Biochemist: The target is a radical SAM protein from Pseudomonadota, possibly just one domain of it: MTDDGVLKALKESGCRWVEIGIETINQDSQNVHKQRVKLAELESTLARVQDAGLPVCSFLVNGFPDQTVDDMKESIDYVCDLIDKELLQTSYLFGLVPYPGSDLYADPKKFGMNLLHHDFRFYHEELPPVYQTEYAKPDDMHKMFLYGVEQLGEAMGRSSTLLDVASVSFTESYGKFWGGSHV

The starting nanobody, numbered sequentially along its chain, is: QVQLQESGGGLVQAGGSLRLSCAASGTTSNIRVMGWYRQAPGKERELVASITRRGGAYYADSVKGRFTISRDNAKNTVYLQMNSLKPEDTAVYYCAVISFYRSPYGGYDEYWGQGTQVTVSS

This is the structural model for those sequences.
Amino acid sequence: MTDDGVLKALKESGCRWVEIGIETINQDSQNVHKQRVKLAELESTLARVQDAGLPVCSFLVNGFPDQTVDDMKESIDYVCDLIDKELLQTSYLFGLVPYPGSDLYADPKKFGMNLLHHDFRFYHEELPPVYQTEYAKPDDMHKMFLYGVEQLGEAMGRSSTLLDVASVSFTESYGKFWGGSHV
Amino acid sequence: QVQLQESGGGLVQAGGSLRLSCAASGTTSNIRVMGWYRQAPGKERELVASITRRGGAYYADSVKGRFTISRDNAKNTVYLQMNSLKPEDTAVYYCAVISFYRSPYGGYDEYWGQGTQVTVSS
Repeated sequence: MTDDGVLKALKESGCRWVEIGIETINQDSQNVHKQRVKLAELESTLARVQDAGLPVCSFLVNGFPDQTVDDMKESIDYVCDLIDKELLQTSYLFGLVPYPGSDLYADPKKFGMNLLHHDFRFYHEELPPVYQTEYAKPDDMHKMFLYGVEQLGEAMGRSSTLLDVASVSFTESYGKFWGGSHV
Repeated sequence: QVQLQESGGGLVQAGGSLRLSCAASGTTSNIRVMGWYRQAPGKERELVASITRRGGAYYADSVKGRFTISRDNAKNTVYLQMNSLKPEDTAVYYCAVISFYRSPYGGYDEYWGQGTQVTVSS
């Protein structure tokens, strides 16, 4: 379900963290009935967690090797809809980065990725990606990142149950991953 | 947990064909890349071909035009059609799959099959 290290750090923020793999569901779009059932099951689960009084938060990641630009937009829009329905309180959006020292950097073709340059100043989740895939170019992925930041920010601003996880927990979780890199 | 079951290896004469199959079971929802690797005696394991969920494929130069990778997402199964086989294709062939996590570091797990022997006689 989730990375235990990330989930553990984020649970200290007072939020239940879930992975939402909507792009996997959408890739089965030729089977509309299965897609609809999977989405309904997800929403029912989220509603039960909300009924228990537990805030629910999510991650979104742009740049997986099978992700199209439309997939990225649909995932962002769906998460915004979940926030509007108060089935989620917040979501964090990241760009995938093939950091030096990782297998993603060392053997990108294994992961369906083509690295475009090695200027490590640009290896950062909030910058245009340093790679492309068969389905998305860096500029298009970056435009979707900016779209997602704006749309998620607006949706959370409308929410009556906004949880301020990003100001405290995100910095701590981010520092754990980035700080782990420095340690 | 993901379990992989390979099949389809064996002995074939040069110029012949084989079709490898690998079915994934267990927690398969985050598998985004499936692939085939091979390891000949005394050599390092090498990527032969990989395929994304949407069908985008990569091939090693040594097999381009002879091998075709494909996948059936409903069955969580990846295939390698090997045509015009050469003695240098003799190796243990391994199925591998990559599951990604939603993480700033691009976390992933890699799962491997037990391998299936392909022997191409001259």

Structural biologist: All structures and effects on binding here are computed, and none has been tested by experiment.

Biochemist: How does a mutant with G56A and R102N compare with the starting nanobody?

Structural biologist: It is predicted to bind better and becomes the current lead. In CDR2, Ala56 keeps glycine's backbone hydrogen bond to target Tyr135 and adds packing against Tyr135 and Glu134. In CDR3, Arg102's salt bridge to target Glu23 gives way to hydrogen bonds from Asn102 to the backbone of target Phe59 and Val61. A short amide may suit that strand, but either replacement could explain the gain.

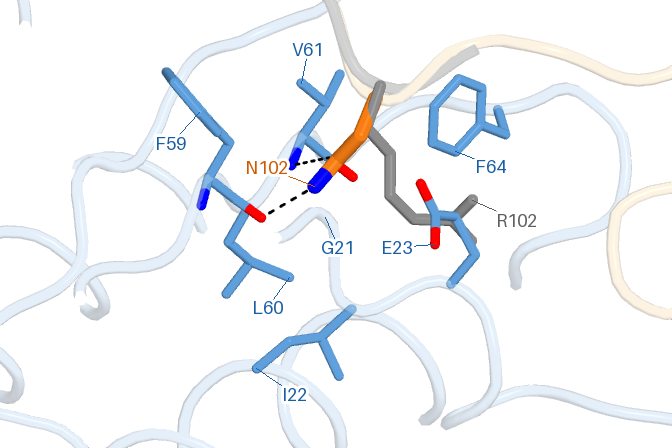
R102N near target Glu23, Phe59 and Val61, with the old side chain gray, the new one orange and target residues blue. Here and below, any dashes link polar atoms that lie close in one sampled model; the text goes by what most predictions agree on, which may be fewer bonds.

Biochemist: Could Y58N with P104L cost the binder some grip?

Structural biologist: Yes, the predicted grip loosens greatly, and no reliable binding arrangement emerges. In the lead, CDR2's Tyr58 rests against target Lys109, while CDR3's Pro104 meets target Phe94 and forms a backbone hydrogen bond with Val97. Proline's rigidity may hold that loop in shape, though the two effects can't be separated.

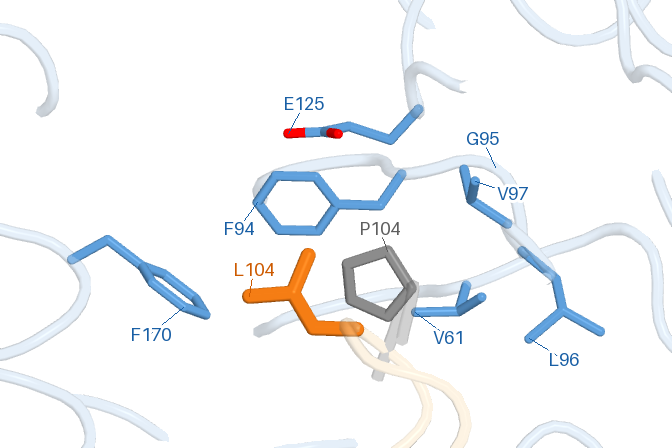
P104L beside target Phe94 and Val97.

Biochemist: What would you expect G55R to do to binding strength?

Structural biologist: Weaken it, going by the models. Gly55 in CDR2 hydrogen-bonds through its backbone to target Tyr135, whereas arginine only grazes that residue. The binder's Arg53 gains a salt bridge to target Glu23, apparently too little compensation. This turn may need glycine's backbone freedom.

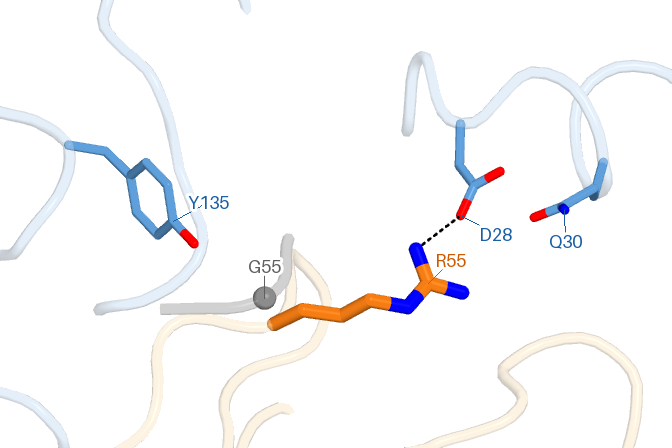
G55R near target Asp28, Gln30 and Tyr135.

Biochemist: Does the mutant with N30D and R54S weaken or strengthen the association?

Structural biologist: It is predicted to weaken it severely, leaving no trustworthy model of the complex. Asn30 in CDR1 touches target Glu23, which could repel an aspartate. Arg54 in CDR2 forms a salt bridge with target Asp71, hydrogen-bonds to the Asp66 backbone and lies along Thr68 and Tyr135. Serine lacks that reach and charge, so both replacements are plausible causes.

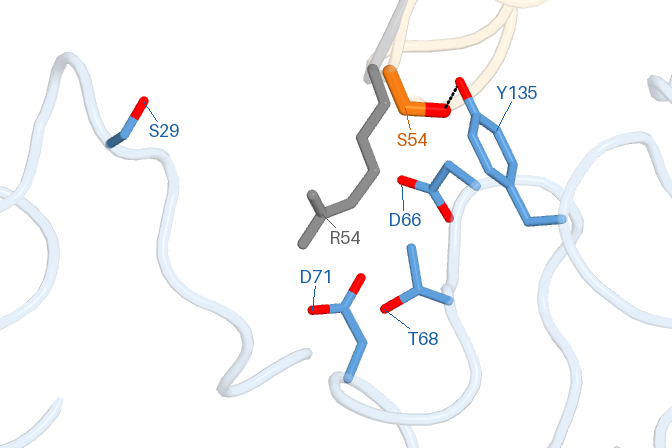
R54S near target Asp66, Thr68, Asp71 and Tyr135.

Biochemist: How does T52F fare against the current lead?

Structural biologist: It underperforms in the prediction. Thr52 in CDR2 sits against target Pro65 and Asp66 and hydrogen-bonds to Tyr135. Phenylalanine keeps only Pro65 of these and extends to target Phe111 and Gly112. Meanwhile the binder's Val33 loses target Phe111, and its Tyr58 loses Lys109, suggesting that the ring crowds its neighbors.

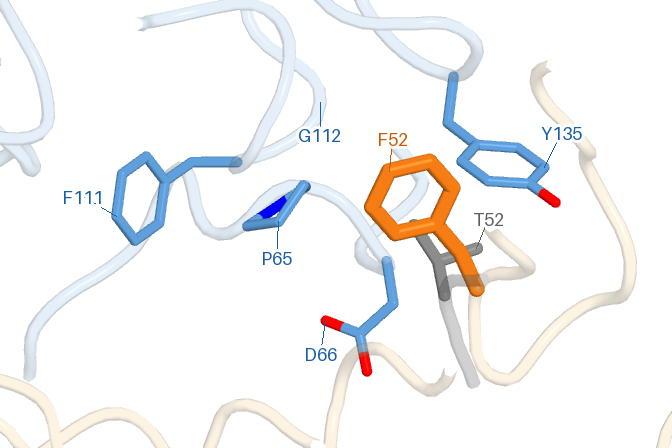
T52F among target Pro65, Asp66, Phe111, Gly112 and Tyr135.

Biochemist: Could T52V loosen the grip?

Structural biologist: No, the modeled grip tightens, and this mutant becomes the current lead. Valine has threonine's shape with a methyl in place of the hydroxyl. It gives up the hydrogen bond but nestles against target Pro65, Asp66 and Tyr135, while the binder's Ser50 gains a hydrogen bond to the backbone of target Lys109. A compact nonpolar group seems to suit this spot.

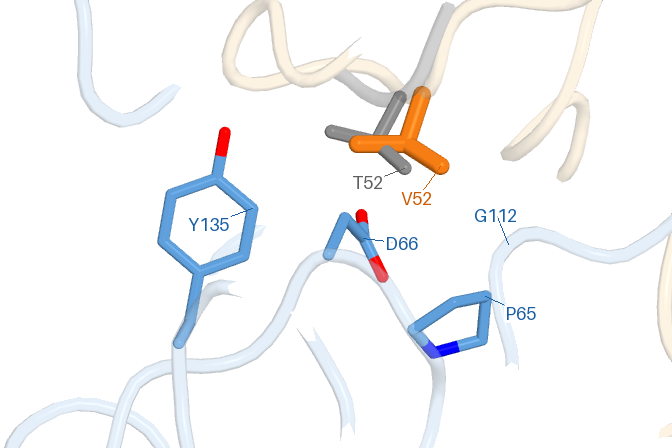
T52V among target Pro65, Asp66 and Tyr135.

Biochemist: What, if anything, should Y108F do to binding?

Structural biologist: Essentially nothing is predicted, so the lead stays. This CDR3 residue loses its hydrogen bond to target Asp103, but the ring still lies against Asp103, Leu104 and Phe111. The hydroxyl appears dispensable.

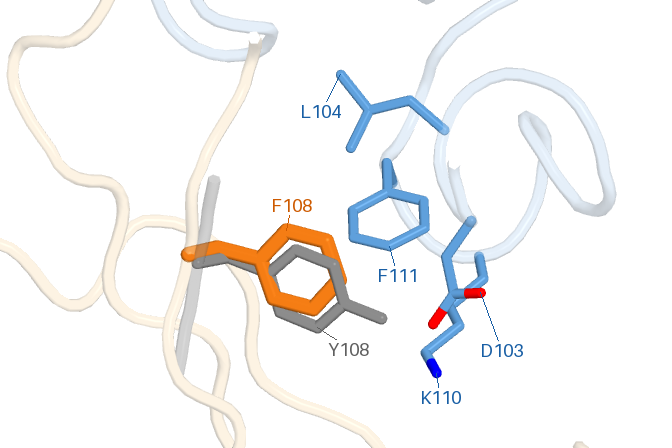
Y108F beside target Asp103, Leu104 and Phe111.

Biochemist: Does R32W strengthen or weaken the association?

Structural biologist: It weakens the computed association greatly. Arg32 in CDR1 leans on target Phe64 and forms a salt bridge with Asp66. Tryptophan still touches Asp66 but loses both the charge pairing and Phe64. This acidic patch probably needs a flexible, positive partner.

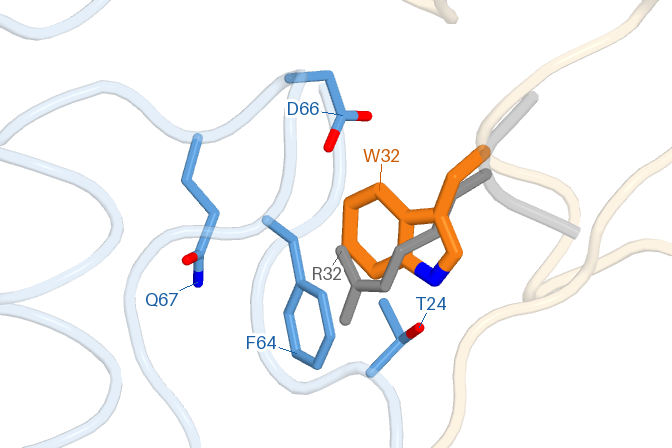
R32W near target Phe64 and Asp66.

Biochemist: How do Y58L and Y105S together compare with the lead?

Structural biologist: They are predicted to roughly match it and aren't kept. Leu58 retains the contact with target Lys109 and adds Gly112. In CDR3, Tyr105 has no stable partner, whereas serine reaches target Tyr99. The binder also shifts, bringing its Lys64 near the like-charged target Lys109, so gains and losses may cancel.

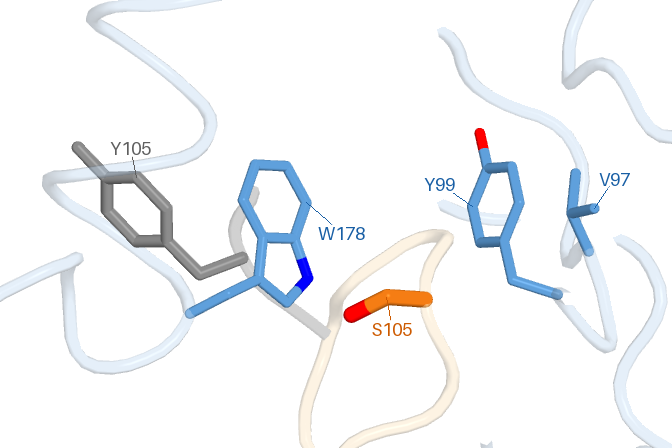
Y105S near target Val97, Tyr99 and Trp178, with the old binder superimposed on the new pose.

Biochemist: Could Y58W cost any grip?

Structural biologist: No, the predicted grip stays about the same, and so does the lead. Tryptophan rests against target Lys109 as tyrosine does. The binder's Pro104 and Tyr105 pick up target Trp178 without evident benefit. Position 58 seems to accept various sizable hydrophobic side chains along the lysine's carbon chain.

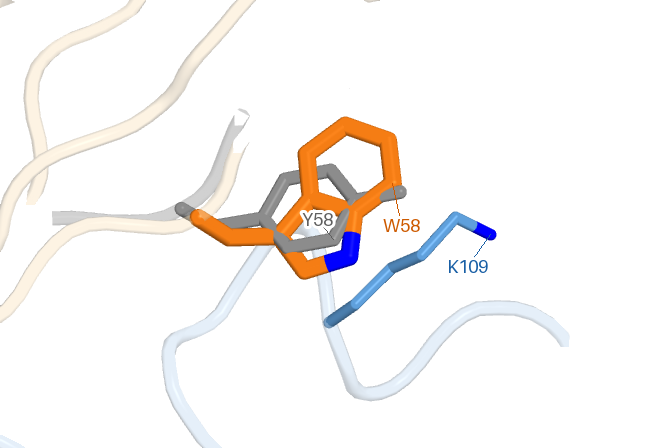
Y58W beside target Lys109.

Biochemist: What do you expect from R54V with Y105N?

Structural biologist: Much weaker predicted binding. Val54 loses arginine's salt bridge to target Asp71, its hydrogen bonds and its contact with Thr68, and just brushes Tyr135. Asn105 makes only glancing contact with target Tyr99. Since Tyr105 has no stable contact to lose, I suspect the missing arginine.

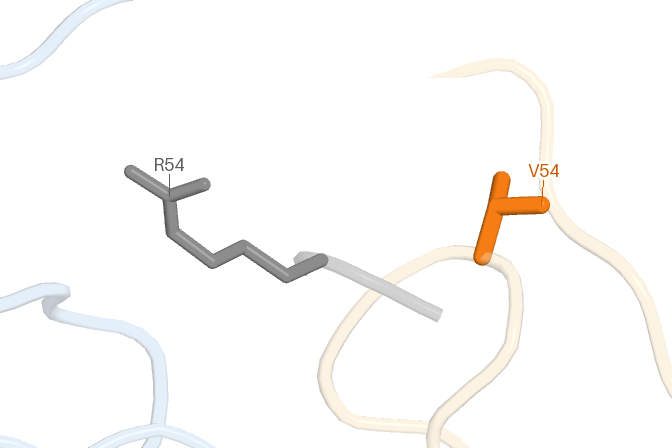
R54V with the old binder superimposed on the new pose, and no target residue close enough to draw.

Biochemist: Does N30K with V33L weaken or strengthen the association?

Structural biologist: Neither, in the models, so they aren't carried forward. Both CDR1 positions keep their partners: Lys30 touches target Glu23, and Leu33 touches target Phe111. Despite the opposite charges, the lysine forms no salt bridge. Elsewhere, small gains and losses appear to balance.

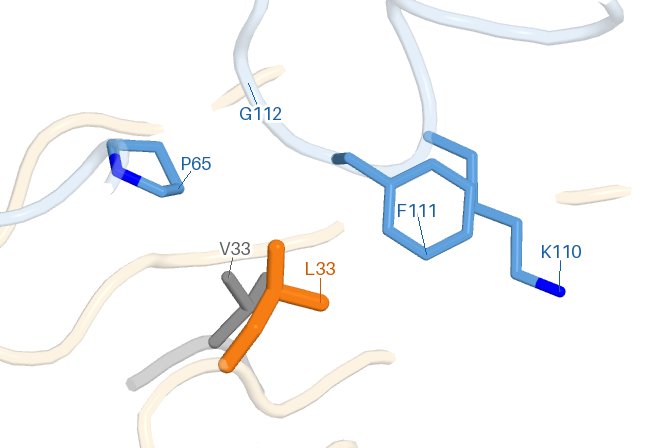
V33L near target Pro65, Lys110 and Phe111.

Biochemist: How does a mutant with Y105N and G107D measure up?

Structural biologist: It is predicted to outperform the current lead and takes its place. Asn105 settles against target Tyr99, and the binder's Pro104 regains its backbone hydrogen bond with target Val97. Asp107, like the glycine before it, has no lasting target contact. CDR3 may be better seated, though neither replacement can be credited alone. Asn105 is evidently tolerated, which points further to R54V in the earlier pairing.

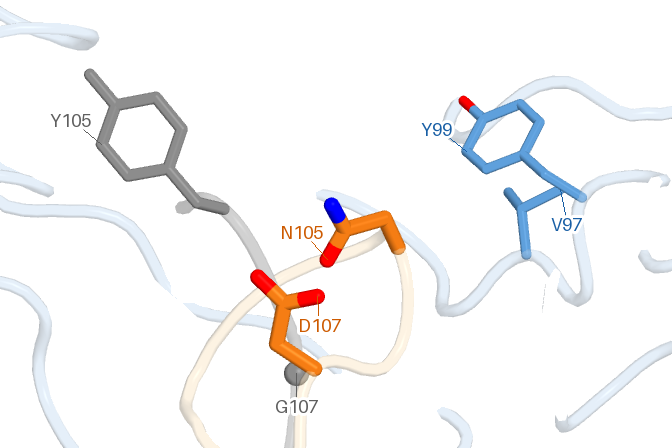
Y105N and G107D near target Val97 and Tyr99, with the old binder superimposed on the new pose.

Biochemist: Could V52Y with N105D loosen the grip?

Structural biologist: Yes, sharply, in the prediction. Asp105 keeps the contact with target Tyr99, but Tyr52 trades target Pro65 for Gly112. The binder's Val33, Leu47 and Ser50 lose their holds on target Phe111, Lys110 and Lys109, respectively. That resembles the crowding with Phe52, although the new negative charge may also contribute.

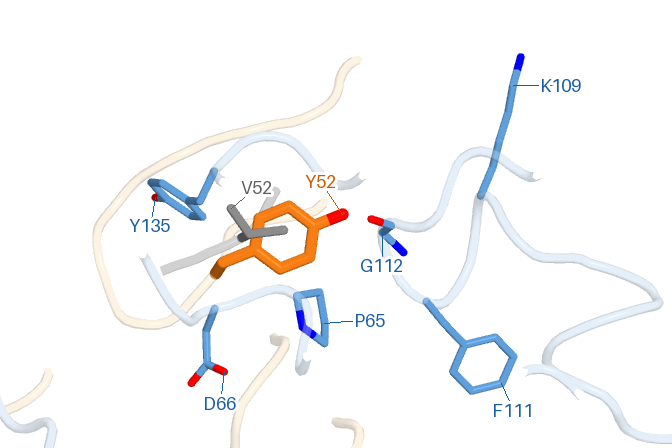
V52Y among target Pro65, Asp66, Gly112 and Tyr135.

Biochemist: What should A56L and S103K do to binding strength?

Structural biologist: They are expected to reduce it greatly. Leu56 keeps alanine's contacts with target Glu134 and Tyr135. In CDR3, Ser103 skims target Val61 and Leu96, whereas lysine lies against Trp178. The binder's Val52 loses target Pro65, and its Ser50 loses the hydrogen bond to Lys109. Extra bulk may unseat CDR2, but the contacts don't fully explain so large a drop.

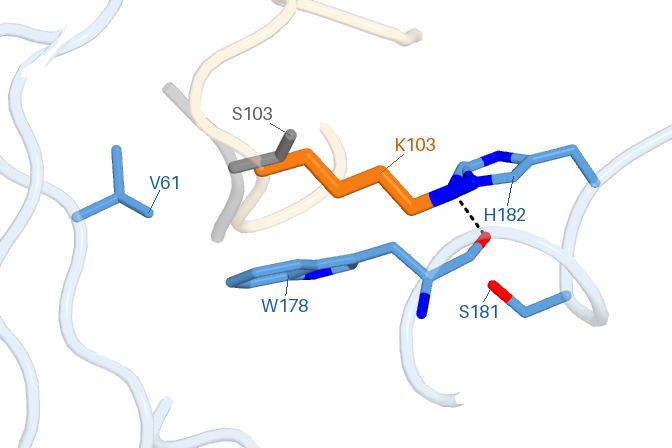
S103K near target Val61 and Trp178.

Biochemist: Does V52W weaken or strengthen the association?

Structural biologist: It weakens it greatly in the models. Tryptophan keeps target Pro65 and Asp66 and reaches Phe111 and Gly112, but loses Tyr135. Again the binder's Val33, Leu47 and Ser50 let go of the target stretch from Lys109 to Phe111. With no other replacement present, this supports the idea that a ring here wedges the surfaces apart.

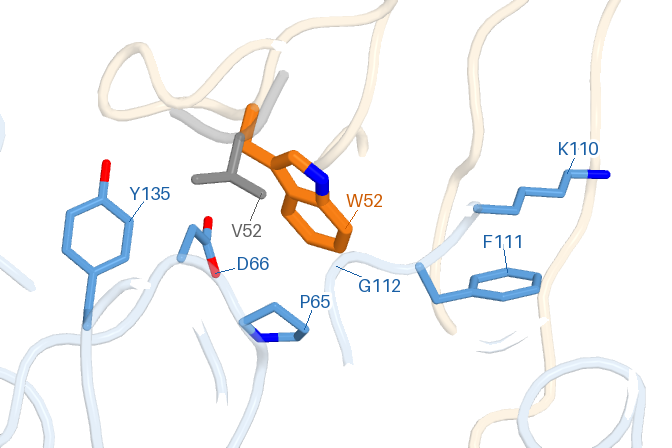
V52W among target Pro65, Asp66, Phe111, Gly112 and Tyr135.

Biochemist: How does F100V with S103P compare with the lead?

Structural biologist: It is predicted to fall far short. Phe100 in CDR3 fills a hydrophobic patch of target Phe64, Pro65, Leu104 and Phe111, while valine reaches only Phe64. Pro103 scarcely meets target Trp178. The binder shifts, and its Asn102 and Pro104 lose their hydrogen bonds to target Phe59 and Val97. Lost packing, a distorted loop or both could be responsible.

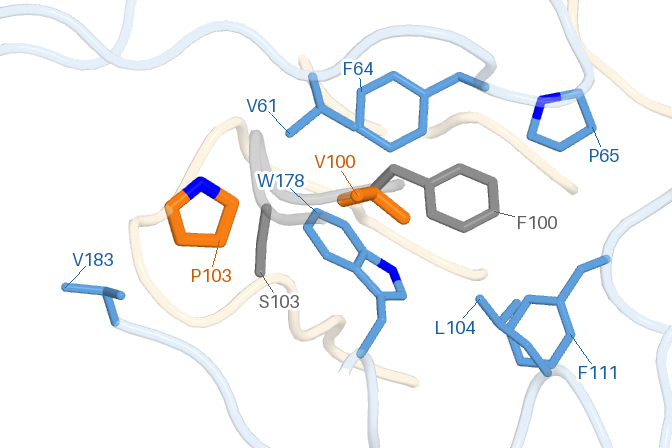
F100V and S103P near target Phe64, Pro65, Leu104, Phe111 and Trp178.

Biochemist: Which design comes out best overall?

Structural biologist: The one carrying T52V, G56A, R102N, Y105N and G107D. It is predicted to bind far better than the starting nanobody, with a confidently modeled interface.

Its sequence is: QVQLQESGGGLVQAGGSLRLSCAASGTTSNIRVMGWYRQAPGKERELVASIVRRGAAYYADSVKGRFTISRDNAKNTVYLQMNSLKPEDTAVYYCAVISFYNSPNGDYDEYWGQGTQVTVSS

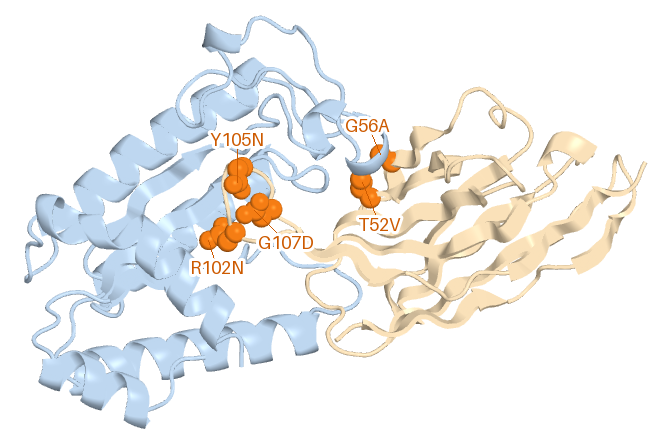
The final complex, with the target pale blue, the binder pale orange and side chains that differ from the start as orange spheres.

Biochemist: What does this target want from a binder?

Structural biologist: The predictions favor positive charge facing its acidic residues, with binder Arg32 at target Asp66 and binder Arg54 at target Asp71. They favor a compact, nonpolar Val52 against target Pro65 and Tyr135, and small residues at binder positions 55 and 56, whose backbones hydrogen-bond to that tyrosine.

In CDR3, the best design puts aromatic Phe100 on the target's hydrophobic patch, Asn102 against the backbone of target Phe59 and Val61, Pro104 by target Phe94 and Val97, and Asn105 on target Tyr99. The evidence for those choices comes from paired replacements and is less certain. Binder positions 30, 33 and 58 allow some variety, and 108 can do without its hydroxyl.

The models argue against aromatic rings at binder position 52, arginine at 55 and giving up Arg32 or Arg54. More tentatively, they disfavor shrinking Phe100, replacing Pro104, or putting lysine or proline at 103.